# Side-chain swaps in a minibinder against uracil-DNA glycosylase

The target is uracil-DNA glycosylase from Staphylococcus aureus.

Target sequence: MEWSQIFHDITTKHDFKAMHDFLEKEYSTAIVYPDRENIYQAFDLTPFENIKVVILGQDPYHGPNQAHGLAFSVQPNAKFPPSLRNMYKELADDIGCVRQTPHLQDWAREGVLLLNTVLTVRQGEANSHRDIGWETFTDEIIKAVSDYKEHVVFILWGKPAQQKIKLIDTSKHCIIKSVHPSPLSAYRGFFGSKPYSKANAYLESVGKSPINWCESEA

Starting binder sequence: MSYEEKLSPIMTIEDDGYVVFNKEFFKDIMGEDLGKADKIEEKKVYFKFKSKESKKEFKKKMKELVKDLDKDEYEEELLEAFVKYVKKYVLN

This is the structural model for those sequences.
């Protein structure tokens, strides 16, 4: 099963014309993130057959020089977002490694699908593209991963991500959940949740190679 | 869970007219304002409200903010709003 087959099945099942028309207008009349060529970058960097872990985000960062198509990740020269700083604090406590880059493409290449539930946003307007059709599309993606894969780890931070559990066959897959890494919630249980070692322990228990969560050598 | 309980890991509003922040949290999101604290301890930083009205307004804003926090839909906007309210009602 490849992403092209999955996307085709989804677009046969649902009509996204209104969403695409809206996005065409938005990209031509406003500043929209990520750049159009990067909307589907998570799928390009994590082939369907390679998925070991799914991490759900909400929508792209809405500032310049941030979003590039992977949830939580920002461009290499961008300032670290607060949630990403907390993710890296937990990484150091959990696994003992420090990452210097805010860009998560190496995680994606390792088999981590960094999936926002909404894939575009208007500059300066968080959640501005919610309810235009993206959630229908990304819900079908989550269902396809659940249906066609086995022993995938779903990392679900916060209530909106955890509401997607209803789309996942929990008899086949591992769920790791906690409060969100945002500074406003992380002190209520994100810190100490050890999502990275828990994901790897599960993967190893089912005969899969672990994710290298640490920064790769050049 | 009350708004006080949800926020207690990062801040507490005390009856004596102080707001108390977890020091690590405060340094992370407002580190440049740390020097404005009335008292700094190992794990806590203390700010005295300028007036009873500022305290009352800050409490009102925190109750509103916590209602949206459970949704997680607006994490960056909620954090920006939190910082704005601290600057306005605590730091001036």
């Amino acid at each position: 099963m490849e992403w092209s087959q999955i996307f085709h099945d989804i677009t046969t099942k649902h009509d996204f014309k209104a969403m695409h028309d809206f996005l065409e207008k938005e990209y031509s009349t406003a500043i929209v993130y990520p750049d159009r060529e990067n909307i589907y970058q998570a799928f390009d960097l994590t082939p369907f057959e390679n998925i070991k872990v799914v991490i759900l985000g909400q929508d792209p960062y809405h500032g310049p020089n941030q979003a590039h198509g992977l949830a939580f990740s920002v461009q290499p020269n961008a300032k670290f977002p607060p949630s990403l700083r907390n993710m890296y604090k937990e990484l150091a406590d959990d696994i003992g490694c420090v990452r210097q880059t805010p860009h998560l493409q190496d995680w994606a290449r390792e088999g981590v699908l960094l999936l926002n539930t909404v894939l575009t946003v208007r500059q300066g307007e968080a959640n501005s593209h919610r309810d235009i059709g993206w959630e229908t599309f990304t819900d079908e993606i989550i269902k396809a991963v659940s249906d066609y894969k086995e022993h995938v780890v779903f990392i679900l931070w916060g209530k909106p991500a955890q509401q997607k559990i209803k789309l996942i066959d929990t008899s086949k897959h591992c769920i790791i959940k906690s409060v969100h890494p945002s500074p406003l919630s992380a002190y209520r249980g994100f810190f100490g949740s050890k999502p990275y070692s828990k994901a790897n322990a599960y993967l190893e228990s089912v005969g899969k190679s672990p994710i290298n969560w640490c920064e790769s050598e050049a | 869970m009350s708004y006080e309980e949800k926020l207690s890991p990062i801040m507490t509003i005390e009856d004596d007219g102080y707001v108390v922040f977890n020091k690590e949290f405060f340094k992370d999101i407002m580190g440049e304002d740390l020097g404005k604290a009335d008292k700094i301890e190992e794990k806590k930083v203390y700010f005295k409200f300028k007036s009873k009205e500022s305290k009352k307004e800050f409490k009102k804003k925190m109750k509103e903010l916590v209602k949206d926090l459970d949704k997680d839909e607006y994490e960056e906007e909620l954090l920006e709003a939190f910082v704005k309210y601290v600057k306005k009602y605590v730091l001036n």

All structures and binding outcomes described here are predicted by computation; none is measured experimentally.

1. L69N/E76F underperforms the starting design in silico. In binder helix 4, L69 rests against target L184, which asparagine only grazes. F76 in helix 5 gains contact with target H62, but this may not make up for trading a hydrophobic pairing for a polar amide.

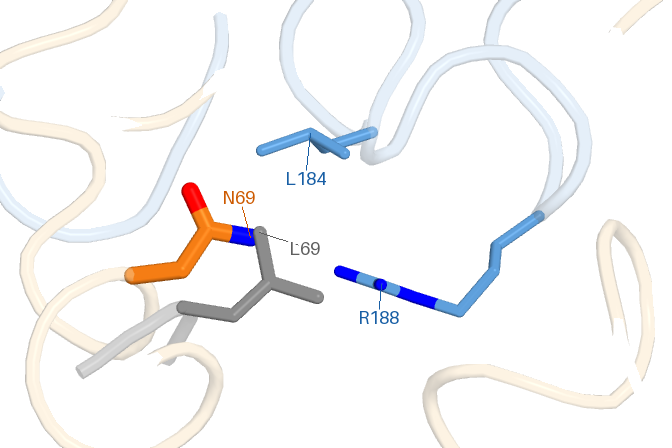
L69N beside target L184 and R188, with the old side chain gray, the new one orange and target residues blue. Only one of the repeated predictions is pictured each time, with dashes for its possible hydrogen bonds; a bond that most other predictions lack is treated as absent in the text.

2. P9Y/D28Y falls far below the starting design in silico. At loop position 9, tyrosine keeps proline's contacts with target Y187 and R188. In helix 2, Y28 hydrogen-bonds to the backbone of target R85 and N86 but gives up aspartate's salt bridge to R85. Added bulk or the loss of proline's rigidity could be responsible.

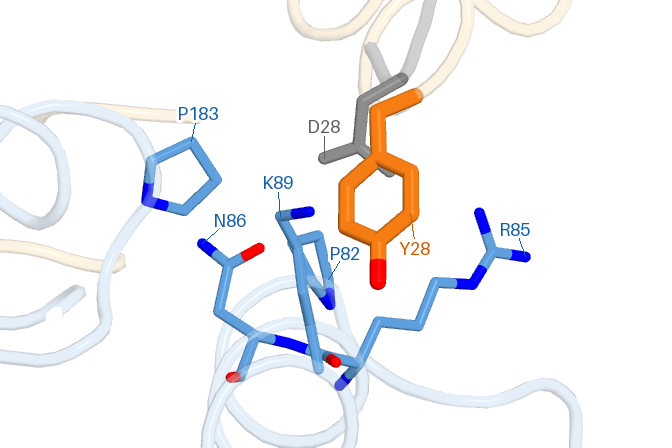
D28Y near target P82, R85 and N86.

3. L69Y/E76H also underperforms the start in silico. Y69 replaces leucine's nonpolar contact with hydrogen bonds to target R188 and the L184 backbone, while H76 settles against target Y61. Binder E75, however, stops packing against target H180 and S182, so the new bonds may come at the expense of fit elsewhere.

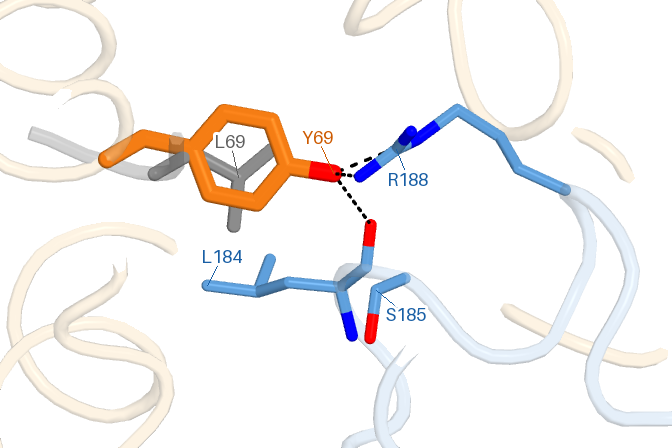
L69Y with target L184, S185 and R188.

4. I10A/D72Q trails the starting design in silico. Shortening loop residue 10 keeps its contact with target Y187 but loses L184. In another loop, Q72 leaves target P160 and hydrogen-bonds to target H180. Binder D28 also loses its salt bridge, suggesting that the disturbance spreads beyond the swapped sites.

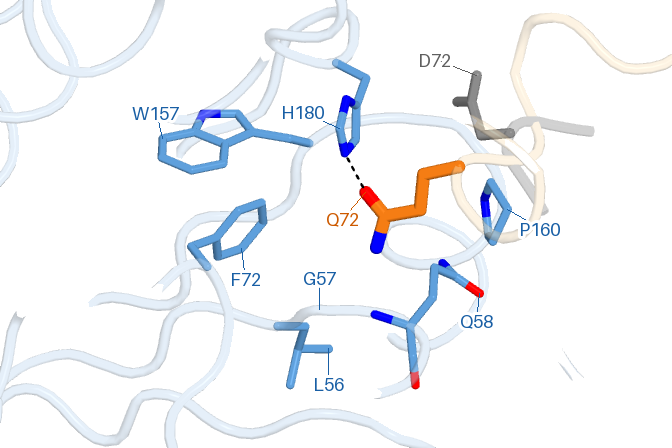
D72Q among target Q58, P160 and H180.

5. P9L/E24F underperforms the start by a wide margin in silico. Before the swaps, P9 lies against target Y187 and R188, and E24 in helix 2 just brushes target K89 and Y187. The variant cannot be placed reliably on the target, so no new contacts can explain the result.

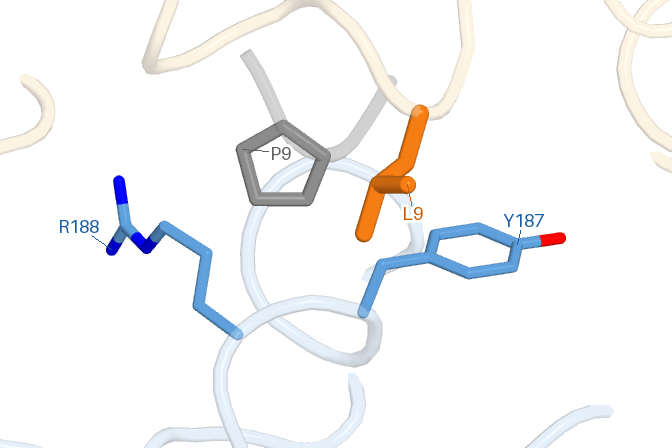
P9L with target Y187 and R188.

6. T12K/D28N outperforms the starting design in silico and becomes the current lead. N28 forgoes the salt bridge to target R85 but nestles against that residue and P82, hydrogen-bonding to target N86 and the P82 backbone. An amide can donate hydrogen bonds as a carboxylate cannot, which plausibly suits this target helix. Strand residue 12 has no lasting target contact before or after, though it may still contribute.

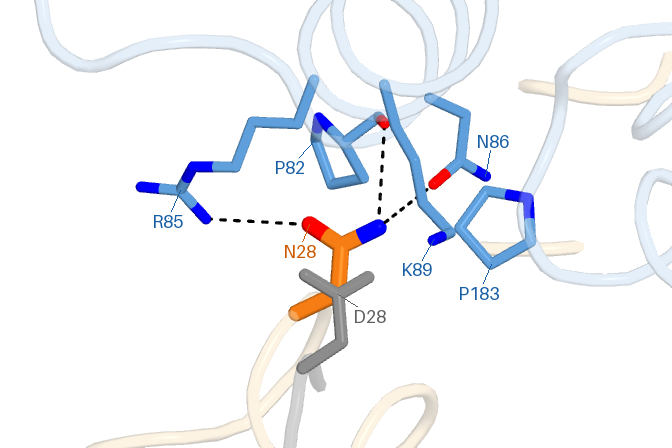
D28N beside target P82, R85 and N86.

7. D72W/E75H underperforms the current lead in silico. Residue 72 moves from target K159 and P160 to Q58, N127 and R130. In helix 5, residue 75 abandons target H180, S182 and S185 for A126 and N127. Both rings find partners, but apparently less useful ones than the acids had.

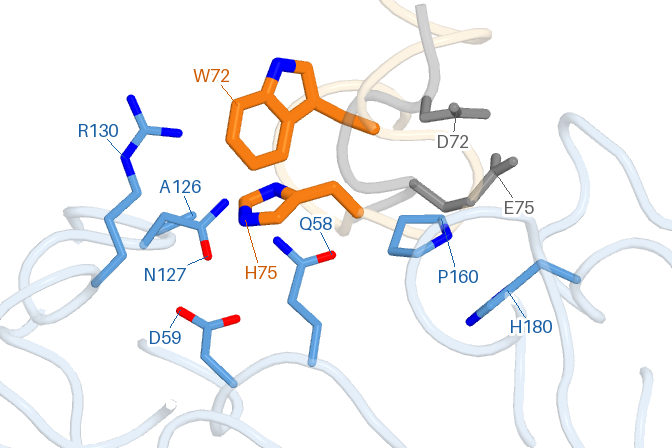
E75H and D72W near target Q58, A126, N127 and R130.

8. K6E/E75Y is about level with the current lead in silico and is not kept. In helix 1, E6 turns a glancing contact with target R188 into a salt bridge. Y75 stays against target H180 and S182 but lacks glutamate's hydrogen bonds to S182 and S185. The effects may cancel, or each may be small.

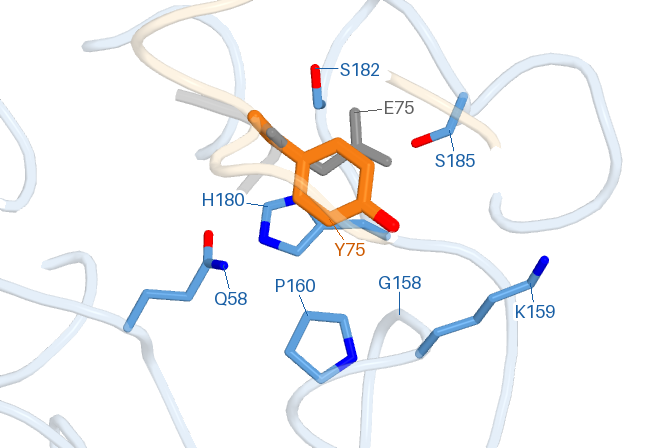
E75Y with target H180, S182 and S185.

9. E24D/E77Q makes little difference in silico, and the current lead stands. The shorter D24 preserves the salt bridge to target K89, while Q77 in helix 5 exchanges a hydrogen bond to target N127 for contact with neighboring A126. These conservative swaps seem to be tolerated together.

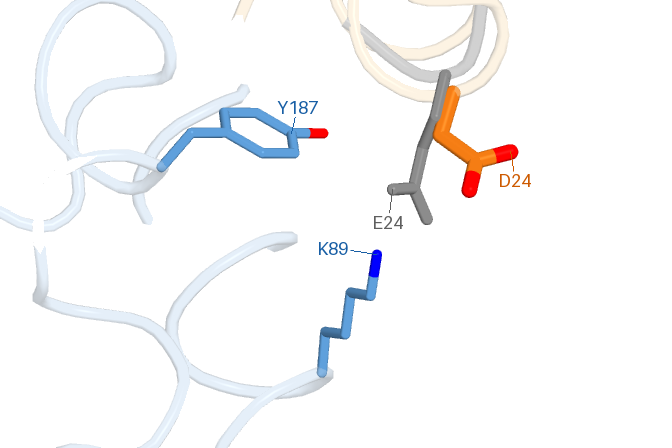
E24D near target K89 and Y187.

10. Y74F/E75M slightly outperforms the current lead in silico, and both swaps carry forward. Without its hydroxyl, loop residue 74 keeps target N127 and meets R130 in place of Q58. M75 lies along target H180 and S182 as glutamate did, minus the hydrogen bonds. Together with variant 8, this suggests that packing matters more than charge at position 75.

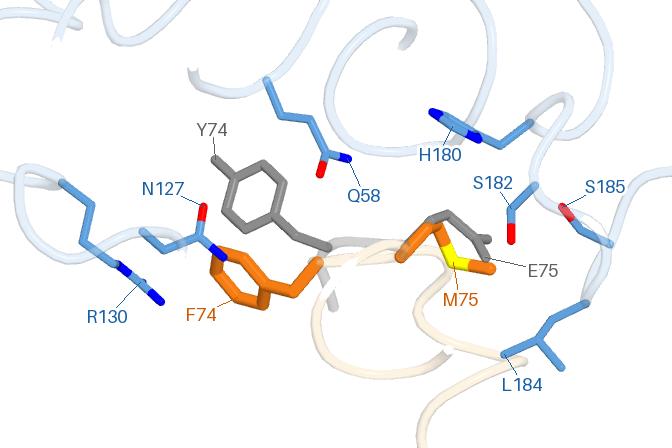
E75M and Y74F with target N127, R130, H180 and S182.

11. S54A/D72E edges ahead in silico and takes over as the current lead. Longer by one methylene, E72 keeps contact with target G158 and K159, adds V179, and hydrogen-bonds to the target backbone at H180 instead of K159. The extra reach may help. So may alanine's preference for helices, although residue 54 in helix 4 makes no persistent target contact in either form.

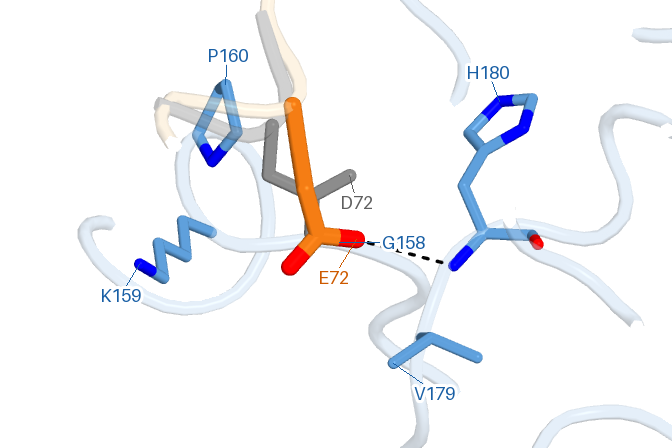
D72E among target G158, K159, V179 and H180.

12. With K6W/F25V, the binder underperforms the current lead in silico. In helix 2, F25 spans target P183, L184 and Y187, whereas valine reaches only Y187, and nearby binder N28 loses its hydrogen bonds to target P82 and R85. W6 gains a backbone hydrogen bond to target R188, probably too little to offset the reduced hydrophobic coverage.

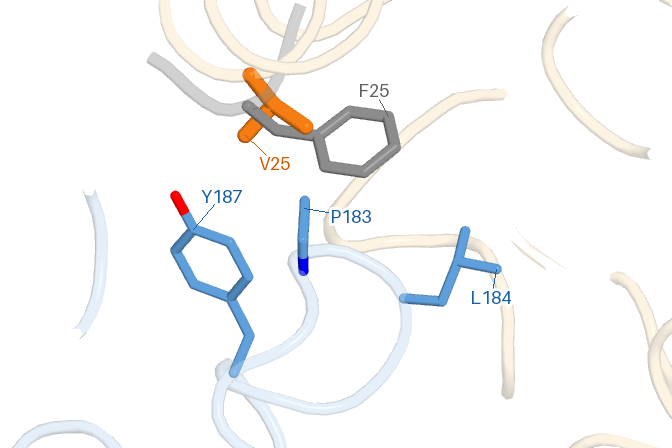
F25V beside target P183, L184 and Y187.

13. E24D/E76T roughly matches the current lead in silico and is set aside. Once more, either acid at position 24 pairs with target K89. Residue 76 stays peripheral, skimming target Y61 as glutamate and H62 as threonine, which may explain the lack of effect.

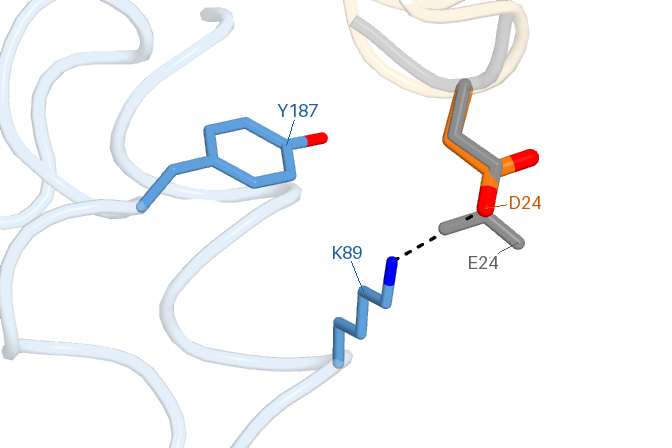
E24D with target K89 and Y187.

14. N22P/N28D underperforms the current lead in silico. D28 forms salt bridges with target R85 and K89 but loses the amide's hydrogen bonds to target N86 and the P82 backbone, seemingly a poor exchange. P22 loses only a faint contact with target Y187, though proline could also distort the binder strand it occupies.

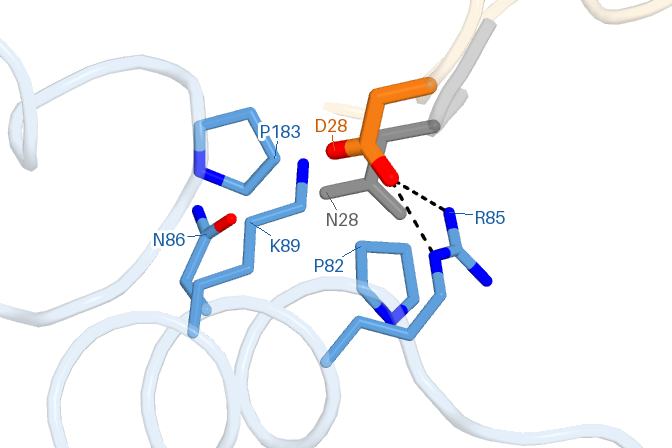
N28D near target P82, R85, N86 and K89.

15. F25I/L69Y drops far behind the current lead in silico. Like valine, I25 retains target Y187 but loses P183 and L184. Y69 holds no stable contact where leucine touched target L184 and R188, and the binder shifts on the target. Removing support from L184 at both positions may be what unsettles it.

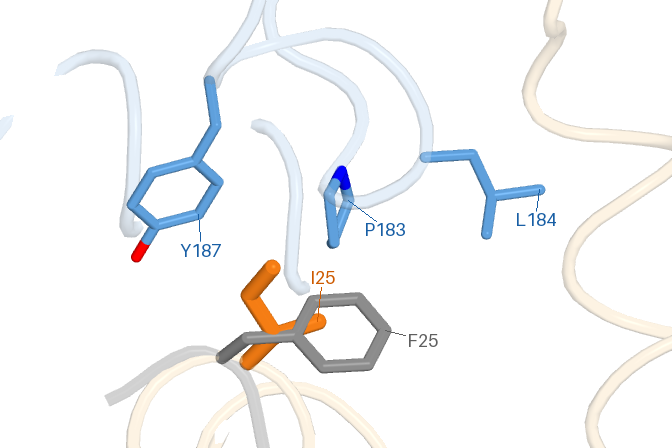
F25I with target P183, L184 and Y187.

16. L69Y/F74Q fares worse than the current lead in silico. This time Y69 keeps leucine's contacts with target L184 and R188 and adds a hydrogen bond to the L184 backbone. Q74 scarcely reaches target N127 and R130, where the phenyl ring rested, and binder M75 loses target H180. The lost packing may outweigh the added bond.

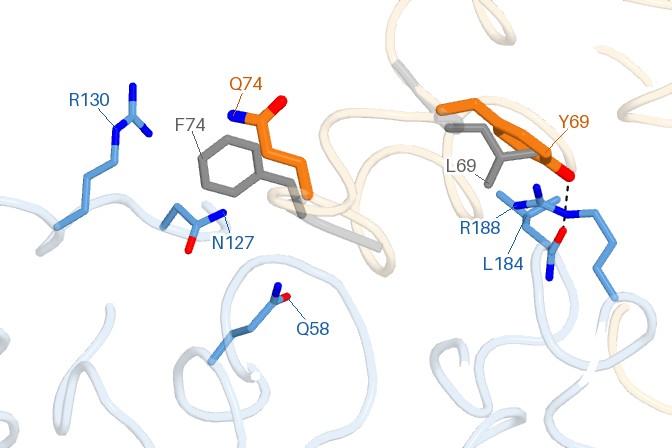
L69Y and F74Q with target N127, R130, L184 and R188.

17. P9V/N28D heavily underperforms the current lead in silico. D28 again trades hydrogen bonds to target P82 and N86 for a salt bridge with R85. V9 keeps target Y187 and adds R188, so its own contacts do not explain the size of the drop. Proline may help hold this binder loop in shape.

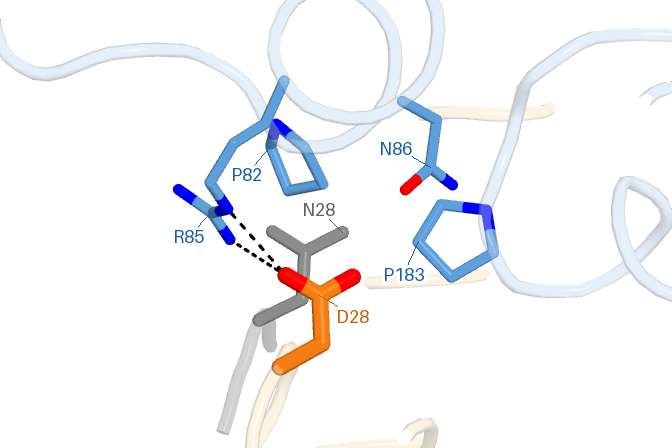
N28D beside target P82, R85 and N86.

18. N28D/E72D, which restores two starting residues, also lands far below the current lead in silico. D28 retains only a salt bridge to target R85. D72 loses target V179 and the H180 backbone, engaging Q58, P160 and the K159 backbone instead. Since binder K12 and A54 remain, the result supports a role for N28 and E72, without separating the two.

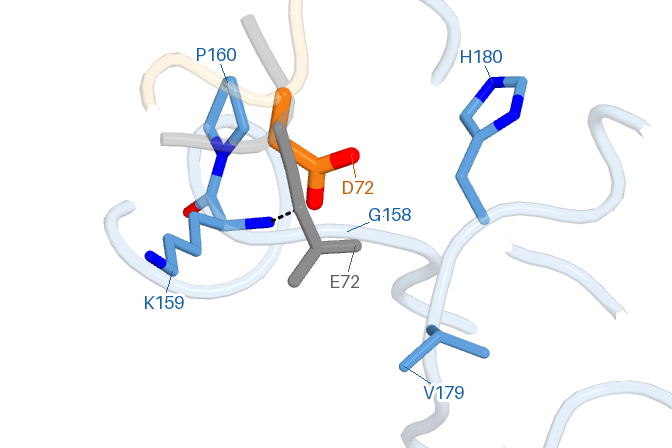
E72D among target K159, P160, V179 and H180.

19. L69Y/E72T underperforms the current lead in silico. Y69 adds hydrogen bonds to target R188 and the backbone of L184 and S185, but T72 loses glutamate's whole hold on target G158, K159, V179 and H180. Threonine is probably too short, though tyrosine may share the blame, as every variant carrying Y69 falls behind.

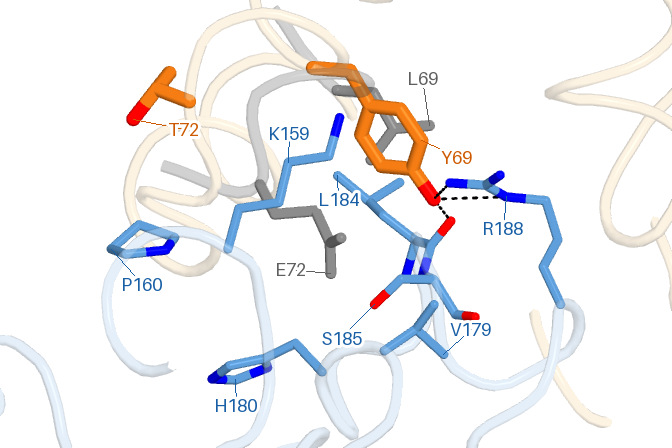
L69Y and E72T with target K159, V179, H180, L184 and R188.

The best design overall is variant 11, which carries T12K/D28N/S54A/D72E/Y74F/E75M. It far outperforms the starting design in silico, and its interface is predicted with confidence.

Final binder sequence: MSYEEKLSPIMKIEDDGYVVFNKEFFKNIMGEDLGKADKIEEKKVYFKFKSKEAKKEFKKKMKELVKDLDKEEFMEELLEAFVKYVKKYVLN

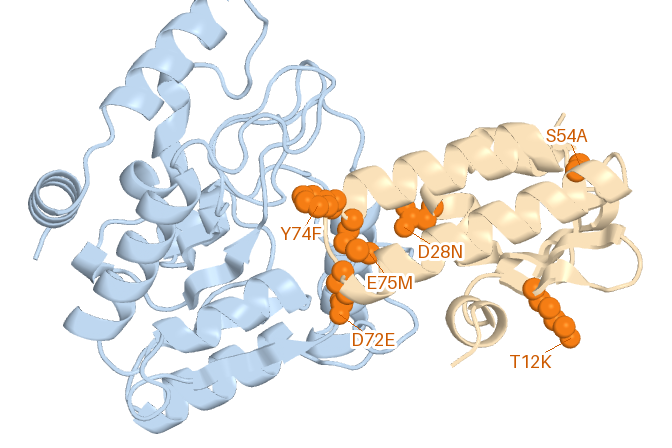
The final complex, with the target pale blue, the binder pale orange and side chains that differ from the start as orange spheres.

The predictions favor a binder that covers target P183, L184 and Y187 with hydrophobic side chains. Binder F25 spans this patch, supported by P9, I10, I29, L69, L79 and F82. Beside it, they favor asparagine at binder position 28, bonding to target N86 and the P82 backbone, and accept either acid at position 24 opposite target K89. Smaller predicted gains accompany glutamate at 72, reaching the target H180 backbone, and the pair of phenylalanine at 74, against target N127 and R130, and methionine at 75, against target H180 and S182.

The predictions disfavor replacing binder P9, shrinking I10 or F25, placing asparagine or tyrosine at 69, returning to aspartate at 28, and putting a short or very bulky side chain at 72. Because the swaps come in pairs, each single-position preference is an inference. Across the variants, an added salt bridge or hydrogen bond seldom improves predicted binding when existing packing is lost.